The target, a putative sulfur carrier protein from the Terrabacteria group: MARVLLPSALRPYADGAHELDIEGPTLRDVLDTLRTRSPALERRLRDERGTLRRYVNFYIDGDECRTLDGVDTPLSATTELMIIPAVAGG

The starting binder, an antibody Fv: VH: QVQLVQSGAEVKKPGASVKVSCKASGYNITYYFMNWVRQAPRQGLEWMGMIISLYGKTRYAQKFKDRVTMTRDTSTSTVYMELSSLRSEDTAVYYCAREANDPEIQGLDYWGQGTLVTVSS VL: DIVMTQTPLSLSVTPGQPASISCRSSESLVRSRGITLFYWYLHKPGQPPQLLIYLASNRYSGVPDRFSGSGSGTDFTLKISRVEAEDVGVYYCMQDRQLPYTFGGGTKVEIK

Predicted complex (target, then binder):
């Protein structure tokens, strides 16, 4: 299971949890599992077509997923997935 | 506008500790990583570590791992770097540097003015 | 640690003439999606370092178009098409492909 850390704005959609343990061998699988367990939370992370929202960054052990394999980036039981809002401009 | 303002210069004896502050304004520090980079006299730039301000998680260069502590206070928008067991070779200018969090821009986009730490007997 | 080797160590340039700085990394800085995690910074006297080029070839906001970055993999070049007095300082390459982030040794650019 990957450990998913949530920013404060997303915690209401996870019953106030600061983090979740979610099963999935890739980022896509974790988000698919999340869609089943917490669909409102998942909607804040992906659009209706399953595309990652561009103002949300997904750090996999400190590296943002778009510099890795994107949604196909492999995860392990020791992975920390940090969700951090992106800021446009600058 | 983005600003990073660091605490003033310090003179320390070997074996002491120093804590440098970096106060951010013009942006929300929880959206960004804060890095610490130093430059000793007549030397290049050396990365010390970073803090992921949203979660308080830290990553340190192995060289400093046993002596450095990075913290933040989100209520005052301030990041801190503390270096203990100081040696004369720790004499340097210490910079905080924000890591960009923009879909279009990456890199260390804003830097503090630097804090000179002098370690001498 | 990824070692970043800059050449030359210093340049003395006649105003208006071009300058070229090289940086070589000990490992590829390309991630699997083709993103190159490489940067150039300028450290002017009396100022903190400033970002010039990110992701190998993109100019940061406010950086004049006389600055251009190129390269991929392990070999990178910063070119200044026409050096001006304000370009004086020490240029550093950097990688954030892996921790620790590492910088090149610097290239001092002076006007003669």

The site spanned the target's strands, a short helix with its flanking loops, and the C-terminal tail. Binder residues carry the prefix H: or L: for the heavy or light chain, numbered sequentially along each, and target residues have no prefix. In CDR-H2, H:I52, H:L54 and H:Y55 covered a hydrophobic patch formed by L5, L6, P7, M82 and I84, while H:K57 paired with E80 and H:R59 hydrogen-bonded to the backbone of D61. CDR-H1 laid H:Y31 against P85 and V87, and H:F33 against Y59 and I84. CDR-H3 followed the tail, and CDR-L1 met the helical region between D63 and D69. All structures and binding outcomes described here are computational estimates, and none was measured.

The mutant H:I52→V was predicted to bind far worse than the starting design, which served as the baseline. The isoleucine had rested against M82, on a target strand. Valine keeps the branched shape but is shorter by one carbon, so it may have left the hydrophobic patch poorly filled. The mutant could not be placed reliably on the target, leaving its own contacts unknown.

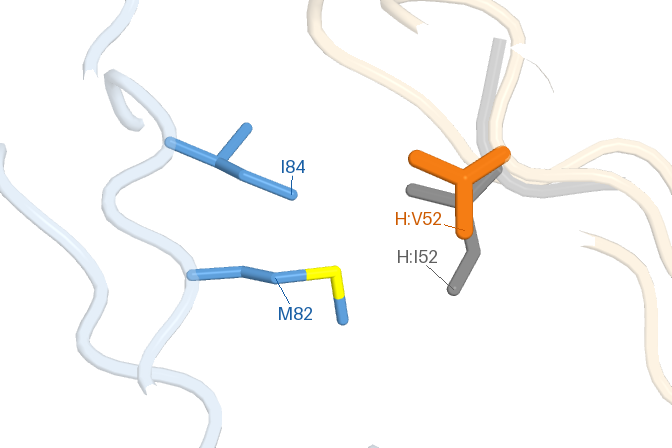
H:I52→V laid onto the baseline pose near M82 and I84, with the old side chain in gray, the new one in orange and target residues in blue. Each close-up shows one of several predicted models, with close polar atoms joined by dashes; the description keeps to bonds found in a majority of the models.

H:D102→S + H:E104→I came out far behind in the prediction. In CDR-H3, H:D102 had hydrogen-bonded to the backbone of G89, whereas H:E104 had no persistent partner. The pair removed two negative charges from the loop and added a hydrophobic side chain. No dependable binding geometry emerged, and this mutant alone could not show which mutation was responsible.

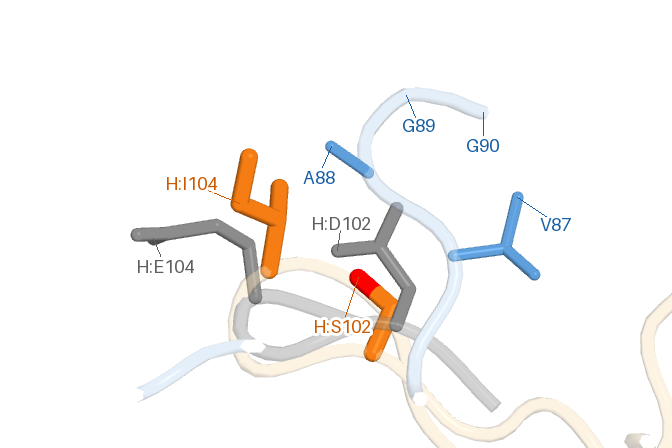
H:D102→S + H:E104→I overlaid on the baseline pose beside V87, A88, G89 and G90.

The combination H:K57→N + H:N101→L was predicted to be severely damaging. H:K57 had formed a salt bridge with E80, although it also lay near the like-charged R3. H:N101 had hydrogen-bonded to N57 and the backbone of P85, touched A86, and paired its own backbone with that of V87. The modelled complex was too uncertain to interpret, but neutral asparagine cannot form the salt bridge and leucine has no side-chain hydrogen bonds to offer. Either loss could have mattered.

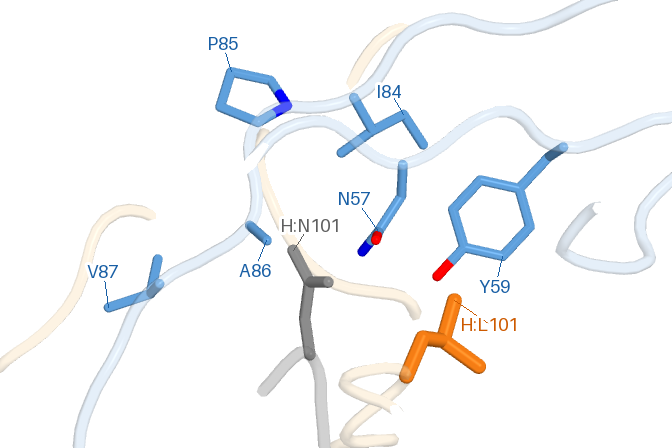
H:N101→L on the baseline pose, among N57, Y59 and I84 to V87.

On the light chain, L:R31→G + L:R33→L was expected to give a much weaker binder. L:R31 had made a salt bridge with D63, hydrogen-bonded to T67 and leaned on T67 and L68, while L:R33 lay along L68 and D69. The mutant found no convincing orientation. Removing both positive charges, and one side chain altogether, probably left CDR-L1 ill matched to this acidic stretch.

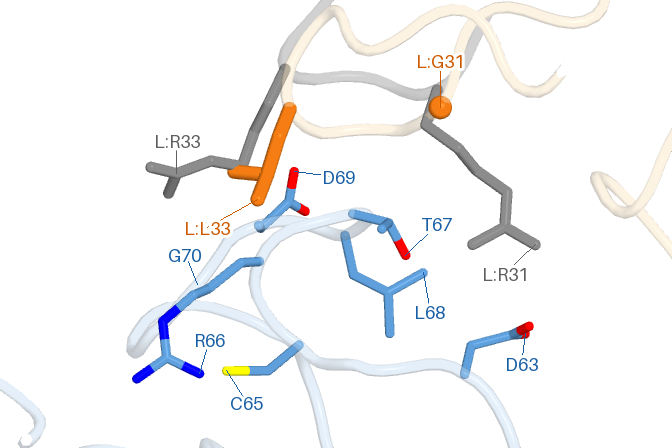
L:R31→G + L:R33→L superimposed on the baseline pose near D63, T67, L68 and D69.

With H:Y55→F, predicted binding was far worse. The tyrosine had nestled among L5, L6, M82 and I84 and hydrogen-bonded to the backbones of L5 and I83. Phenylalanine retains the ring and lacks only the hydroxyl. Although the mutant gave no trustworthy complex, the comparison suggested that this hydroxyl anchored the ring by satisfying backbone groups in an otherwise nonpolar setting.

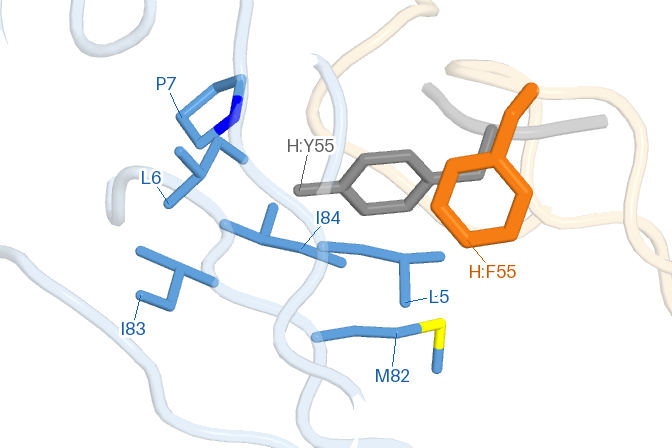
H:Y55→F on the baseline pose, with L5, L6, P7, M82, I83 and I84.

The single mutation H:N101→I was predicted to be highly damaging, and the position of the antibody became uncertain. Isoleucine cannot reproduce the amide's hydrogen bonds to N57 and the P85 backbone, and its branching close to the main chain may also have disturbed the pairing with V87. As with leucine earlier, a hydrocarbon seemed a poor partner for these polar groups.

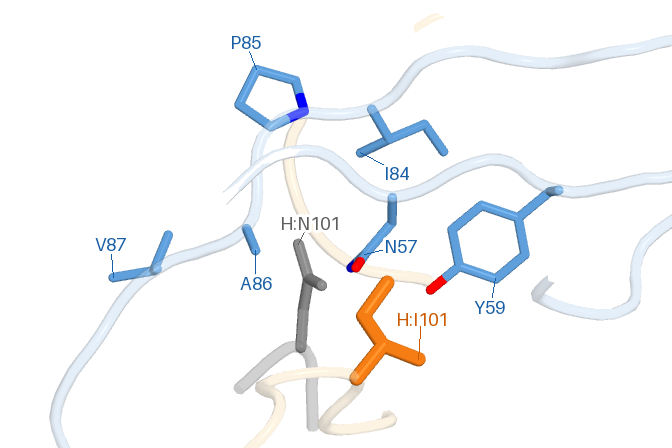
H:N101→I laid onto the baseline pose beside N57, Y59 and I84 to V87.

H:D102→W fell far behind the baseline in the prediction. The aspartate had bonded to the backbone of G89, near the end of the target chain. No reliable arrangement was obtained for tryptophan, but its large indole ring may have been difficult to accommodate where CDR-H3 ran close to the tail.

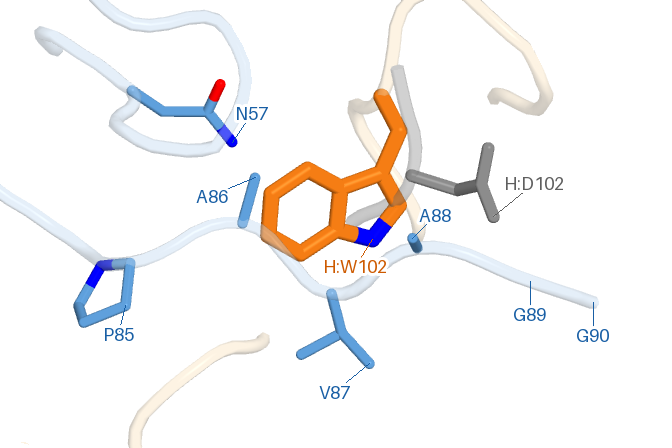
H:D102→W overlaid on the baseline pose, with N57 and the tail from P85 to G90.

H:Q106→R was predicted to be advantageous and became the new baseline. Both glutamine and arginine only grazed T67 from this CDR-H3 position. The new contacts appeared in the light chain, where L:R33 reached G70 and L:L37 met T67. Arginine may have helped the neighbouring loop settle against the helix, and its charge plausibly suited a region containing D63, E64 and D69.

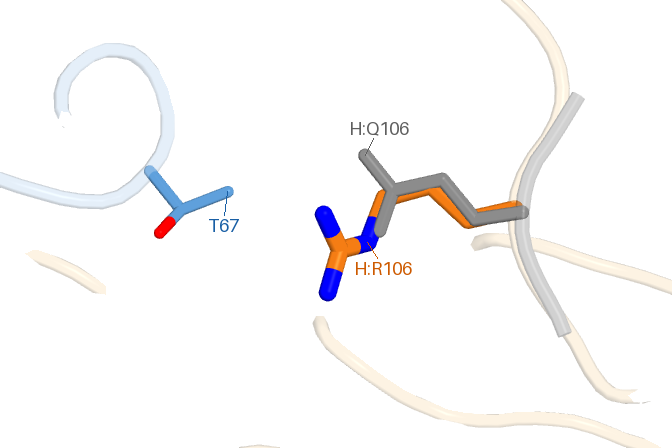
H:Q106→R beside T67.

Against this baseline, H:Y31→L + H:N101→Q was predicted to bind worse. Leucine preserved the tyrosine's contacts with P85 and V87. Glutamine hydrogen-bonded to Y59 and lay against it, with its backbone bonding to N57, but it gave up the asparagine's hold on P85, A86 and V87. Elsewhere, H:P103 parted from the target's Y55, and L:R33 from G70. The longer amide may have been out of register with the tail, although its effect was not isolated.

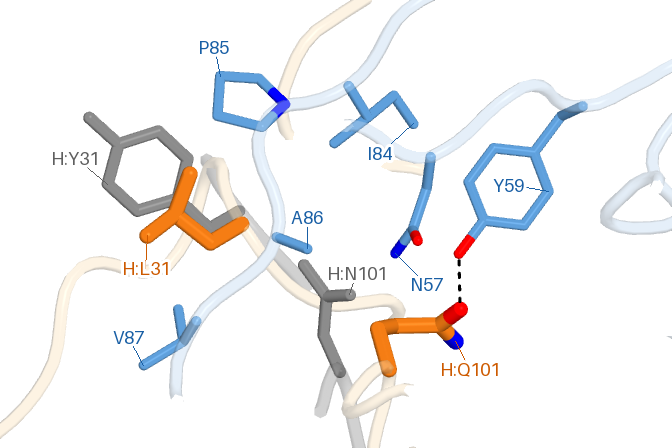
H:Y31→L + H:N101→Q with N57, Y59 and I84 to V87.

The mutant H:I29→F + H:E99→M came out ahead in the prediction, and both mutations were carried forward. Neither position, in CDR-H1 and CDR-H3 respectively, made lasting contact with the target before or after. H:R106 now rested against T67, while H:Y32 lost G90. H:N101 exchanged its bonding roles, addressing N57 through its backbone and the V87 backbone through its side chain. The new hydrophobic residues may have reshaped the loops from within, but their contributions could not be separated.

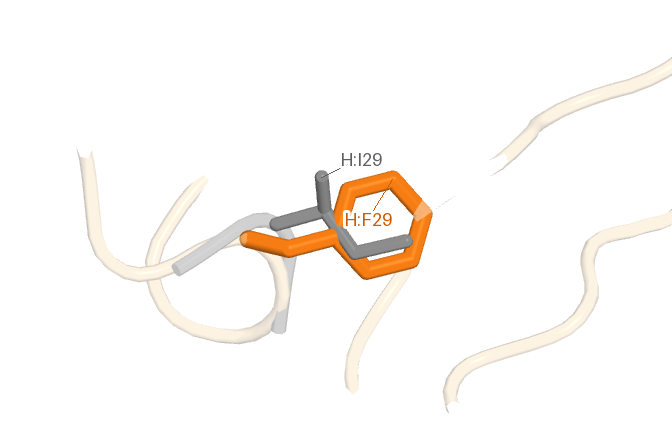
H:I29→F, with no target residue close enough to be drawn.

Adding H:T30→D + H:G56→D was expected to yield a stronger binder, and this mutant became the baseline in turn. The CDR-H1 threonine had only brushed I84, and neither the CDR-H2 glycine nor the new aspartates engaged the target consistently. Their neighbours gained contacts, H:Y31 with I84 and H:Y55 with I83, while L:R31 lost a hydrogen bond to the T67 side chain. The aromatic residues may have been seated better, but no direct contact of either aspartate explained the result.

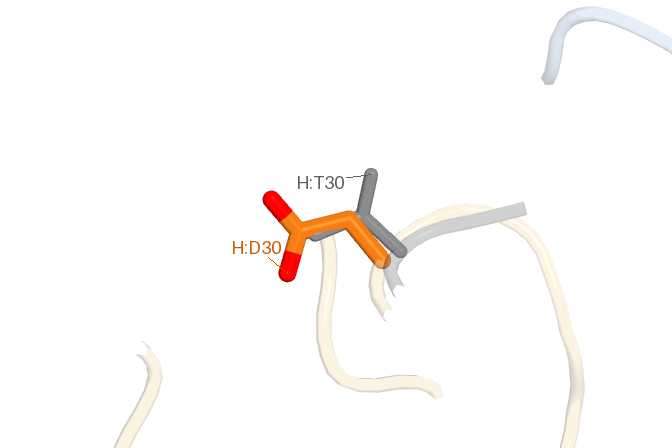
H:T30→D, with no target residue within drawing distance.

H:F33→N + H:N101→Q was predicted to bind far worse. The phenylalanine had lain against Y59, whereas asparagine scarcely reached Y59 or I84. Glutamine at H:101 retained the hydrogen bonds to N57, which the baseline now made through both backbone and side chain, but again let go of P85, A86 and V87. The contact of H:L54 with P7 and the salt bridge of L:R31 with D63 also disappeared. Losing aromatic surface together with the grip on the tail probably loosened the interface broadly.

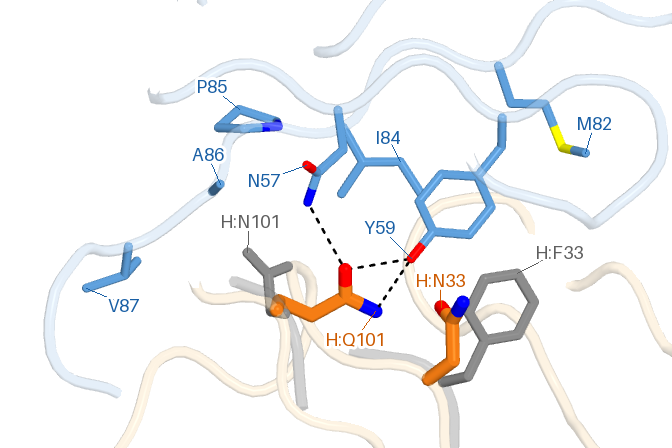
H:F33→N + H:N101→Q among N57, Y59, M82 and I84 to V87.

The prediction put H:Y31→R + H:P103→G far behind. The tyrosine had covered I84, P85 and V87, but arginine merely skimmed Y59, I84 and P85. The proline had touched A86, while glycine made only glancing contact with E64, R66 and T67. H:K57 gained L5, yet H:Y55 lost its close fit against I83, and the hydrogen bonds from H:R59 to D61 and from H:N101 to P85 were gone. A charge on a nonpolar surface and a more flexible CDR-H3 were both plausible causes.

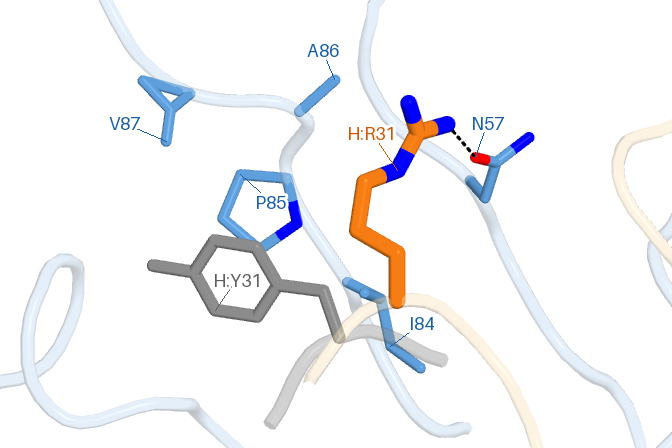
H:Y31→R near N57, I84, P85, A86 and V87.

H:Y31→L + H:F33→W was predicted to be tolerated, with no clear gain, so the baseline stood. Leucine kept I84 and P85 but lost V87, and tryptophan extended the contact with Y59 to G62 and M82. Meanwhile H:I52 left M82, H:L54 left P7, and L:R31 lost its salt bridge with D63. The larger ring appeared to win surface at its neighbours' expense.

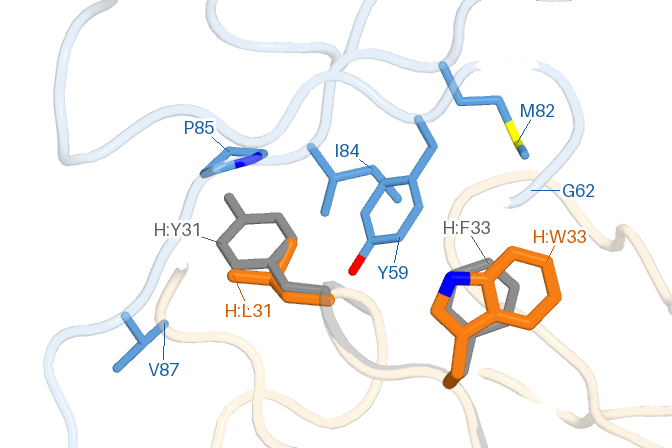
H:Y31→L + H:F33→W with Y59, G62, M82, I84, P85 and V87.

On its own, H:D102→S came out about level in the prediction and was not retained. The aspartate had touched A88 and bonded to the G89 backbone, whereas serine lay against G90. H:P103 gained contact with the target's Y55, while L:R31 lost L68 and a hydrogen bond to the T67 backbone. The bond to G89 thus seemed dispensable. This cast suspicion on H:E104→I in the earlier double mutant, though the baseline had changed in between.

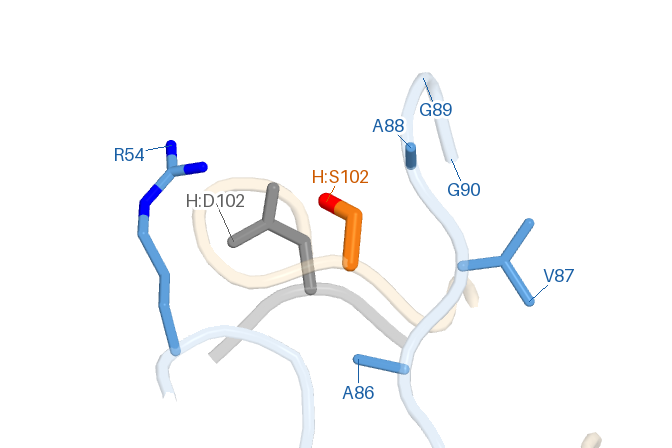
H:D102→S beside R54 and the tail from A86 to G90.

H:Y55→R + H:E104→D was expected to be a weaker binder. Aspartate preserved the salt bridge with R54 that H:E104 made in this baseline. Arginine kept contact with L5 and formed salt bridges with E19 and E80, but it approached R3 and abandoned the tyrosine's backbone hydrogen bonds and the rest of its hydrophobic seat. Elsewhere, H:F33 gained G62, H:D102 settled against G89 and G90, and H:K57 was no longer close to R3. The new interactions apparently did not repay the loss of the tyrosine, although neither mutation was tested alone.

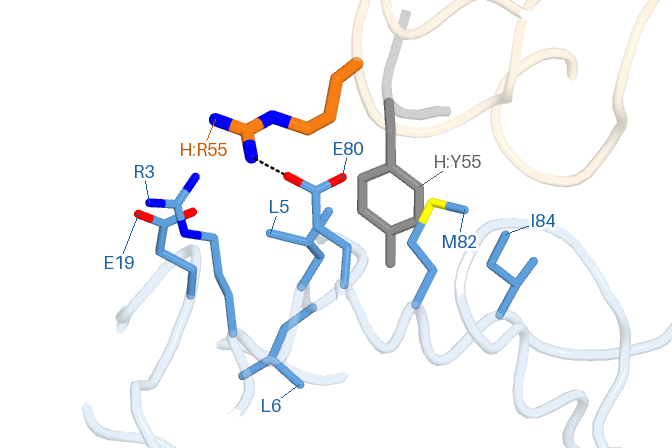
H:Y55→R among R3, L5, L6, E19, E80, M82 and I84.

The best design overall carried H:I29→F + H:T30→D + H:G56→D + H:E99→M + H:Q106→R. It was predicted to bind far better than the starting antibody, and its interface was modelled with confidence.

Its sequence: VH: QVQLVQSGAEVKKPGASVKVSCKASGYNFDYYFMNWVRQAPRQGLEWMGMIISLYDKTRYAQKFKDRVTMTRDTSTSTVYMELSSLRSEDTAVYYCARMANDPEIRGLDYWGQGTLVTVSS VL: DIVMTQTPLSLSVTPGQPASISCRSSESLVRSRGITLFYWYLHKPGQPPQLLIYLASNRYSGVPDRFSGSGSGTDFTLKISRVEAEDVGVYYCMQDRQLPYTFGGGTKVEIK

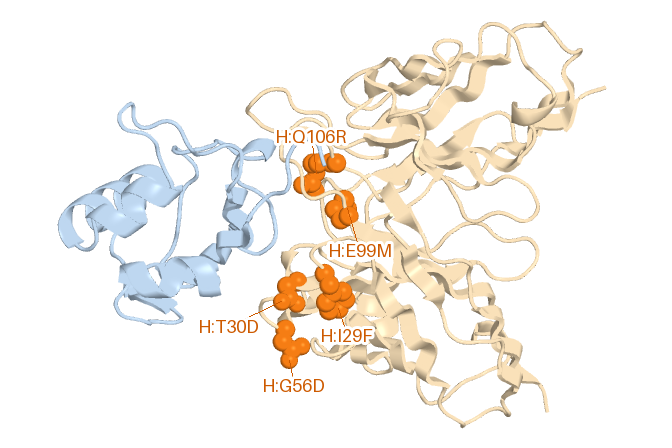
The whole final complex, with the target in pale blue, the binder in pale orange and the side chains that differ from the start as orange spheres.

Against this target, the predictions favored a close hydrophobic fit secured by hydrogen bonds to exposed backbone. The patch around M82 and I84 was best served by isoleucine at H:52 and by tyrosine, with its hydroxyl, at H:55, alongside H:L54. The tail and N57 called for the short amide of asparagine at H:101. On the evidence of paired mutations, H:31 suited tyrosine or leucine, and H:33 an aromatic ring. H:102 accepted a small polar residue, aspartate or serine. Around this centre, the favored design matched charges, with H:K57 facing E80, H:E104 facing R54, and L:R31 and L:R33 lying along the acidic helical region.

The changes to avoid, as predicted, were trimming H:I52 or H:Y55, making H:101 hydrophobic and putting bulk at H:102. Combinations that lengthened H:101, placed arginine at H:31 or H:55, or removed the contacting CDR-L1 arginines were also disfavored. The predicted gains came from keeping the main contact residues and altering those beside them, with arginine at H:106 near the helix, the hydrophobic pair at H:29 and H:99, and the aspartate pair at H:30 and H:56.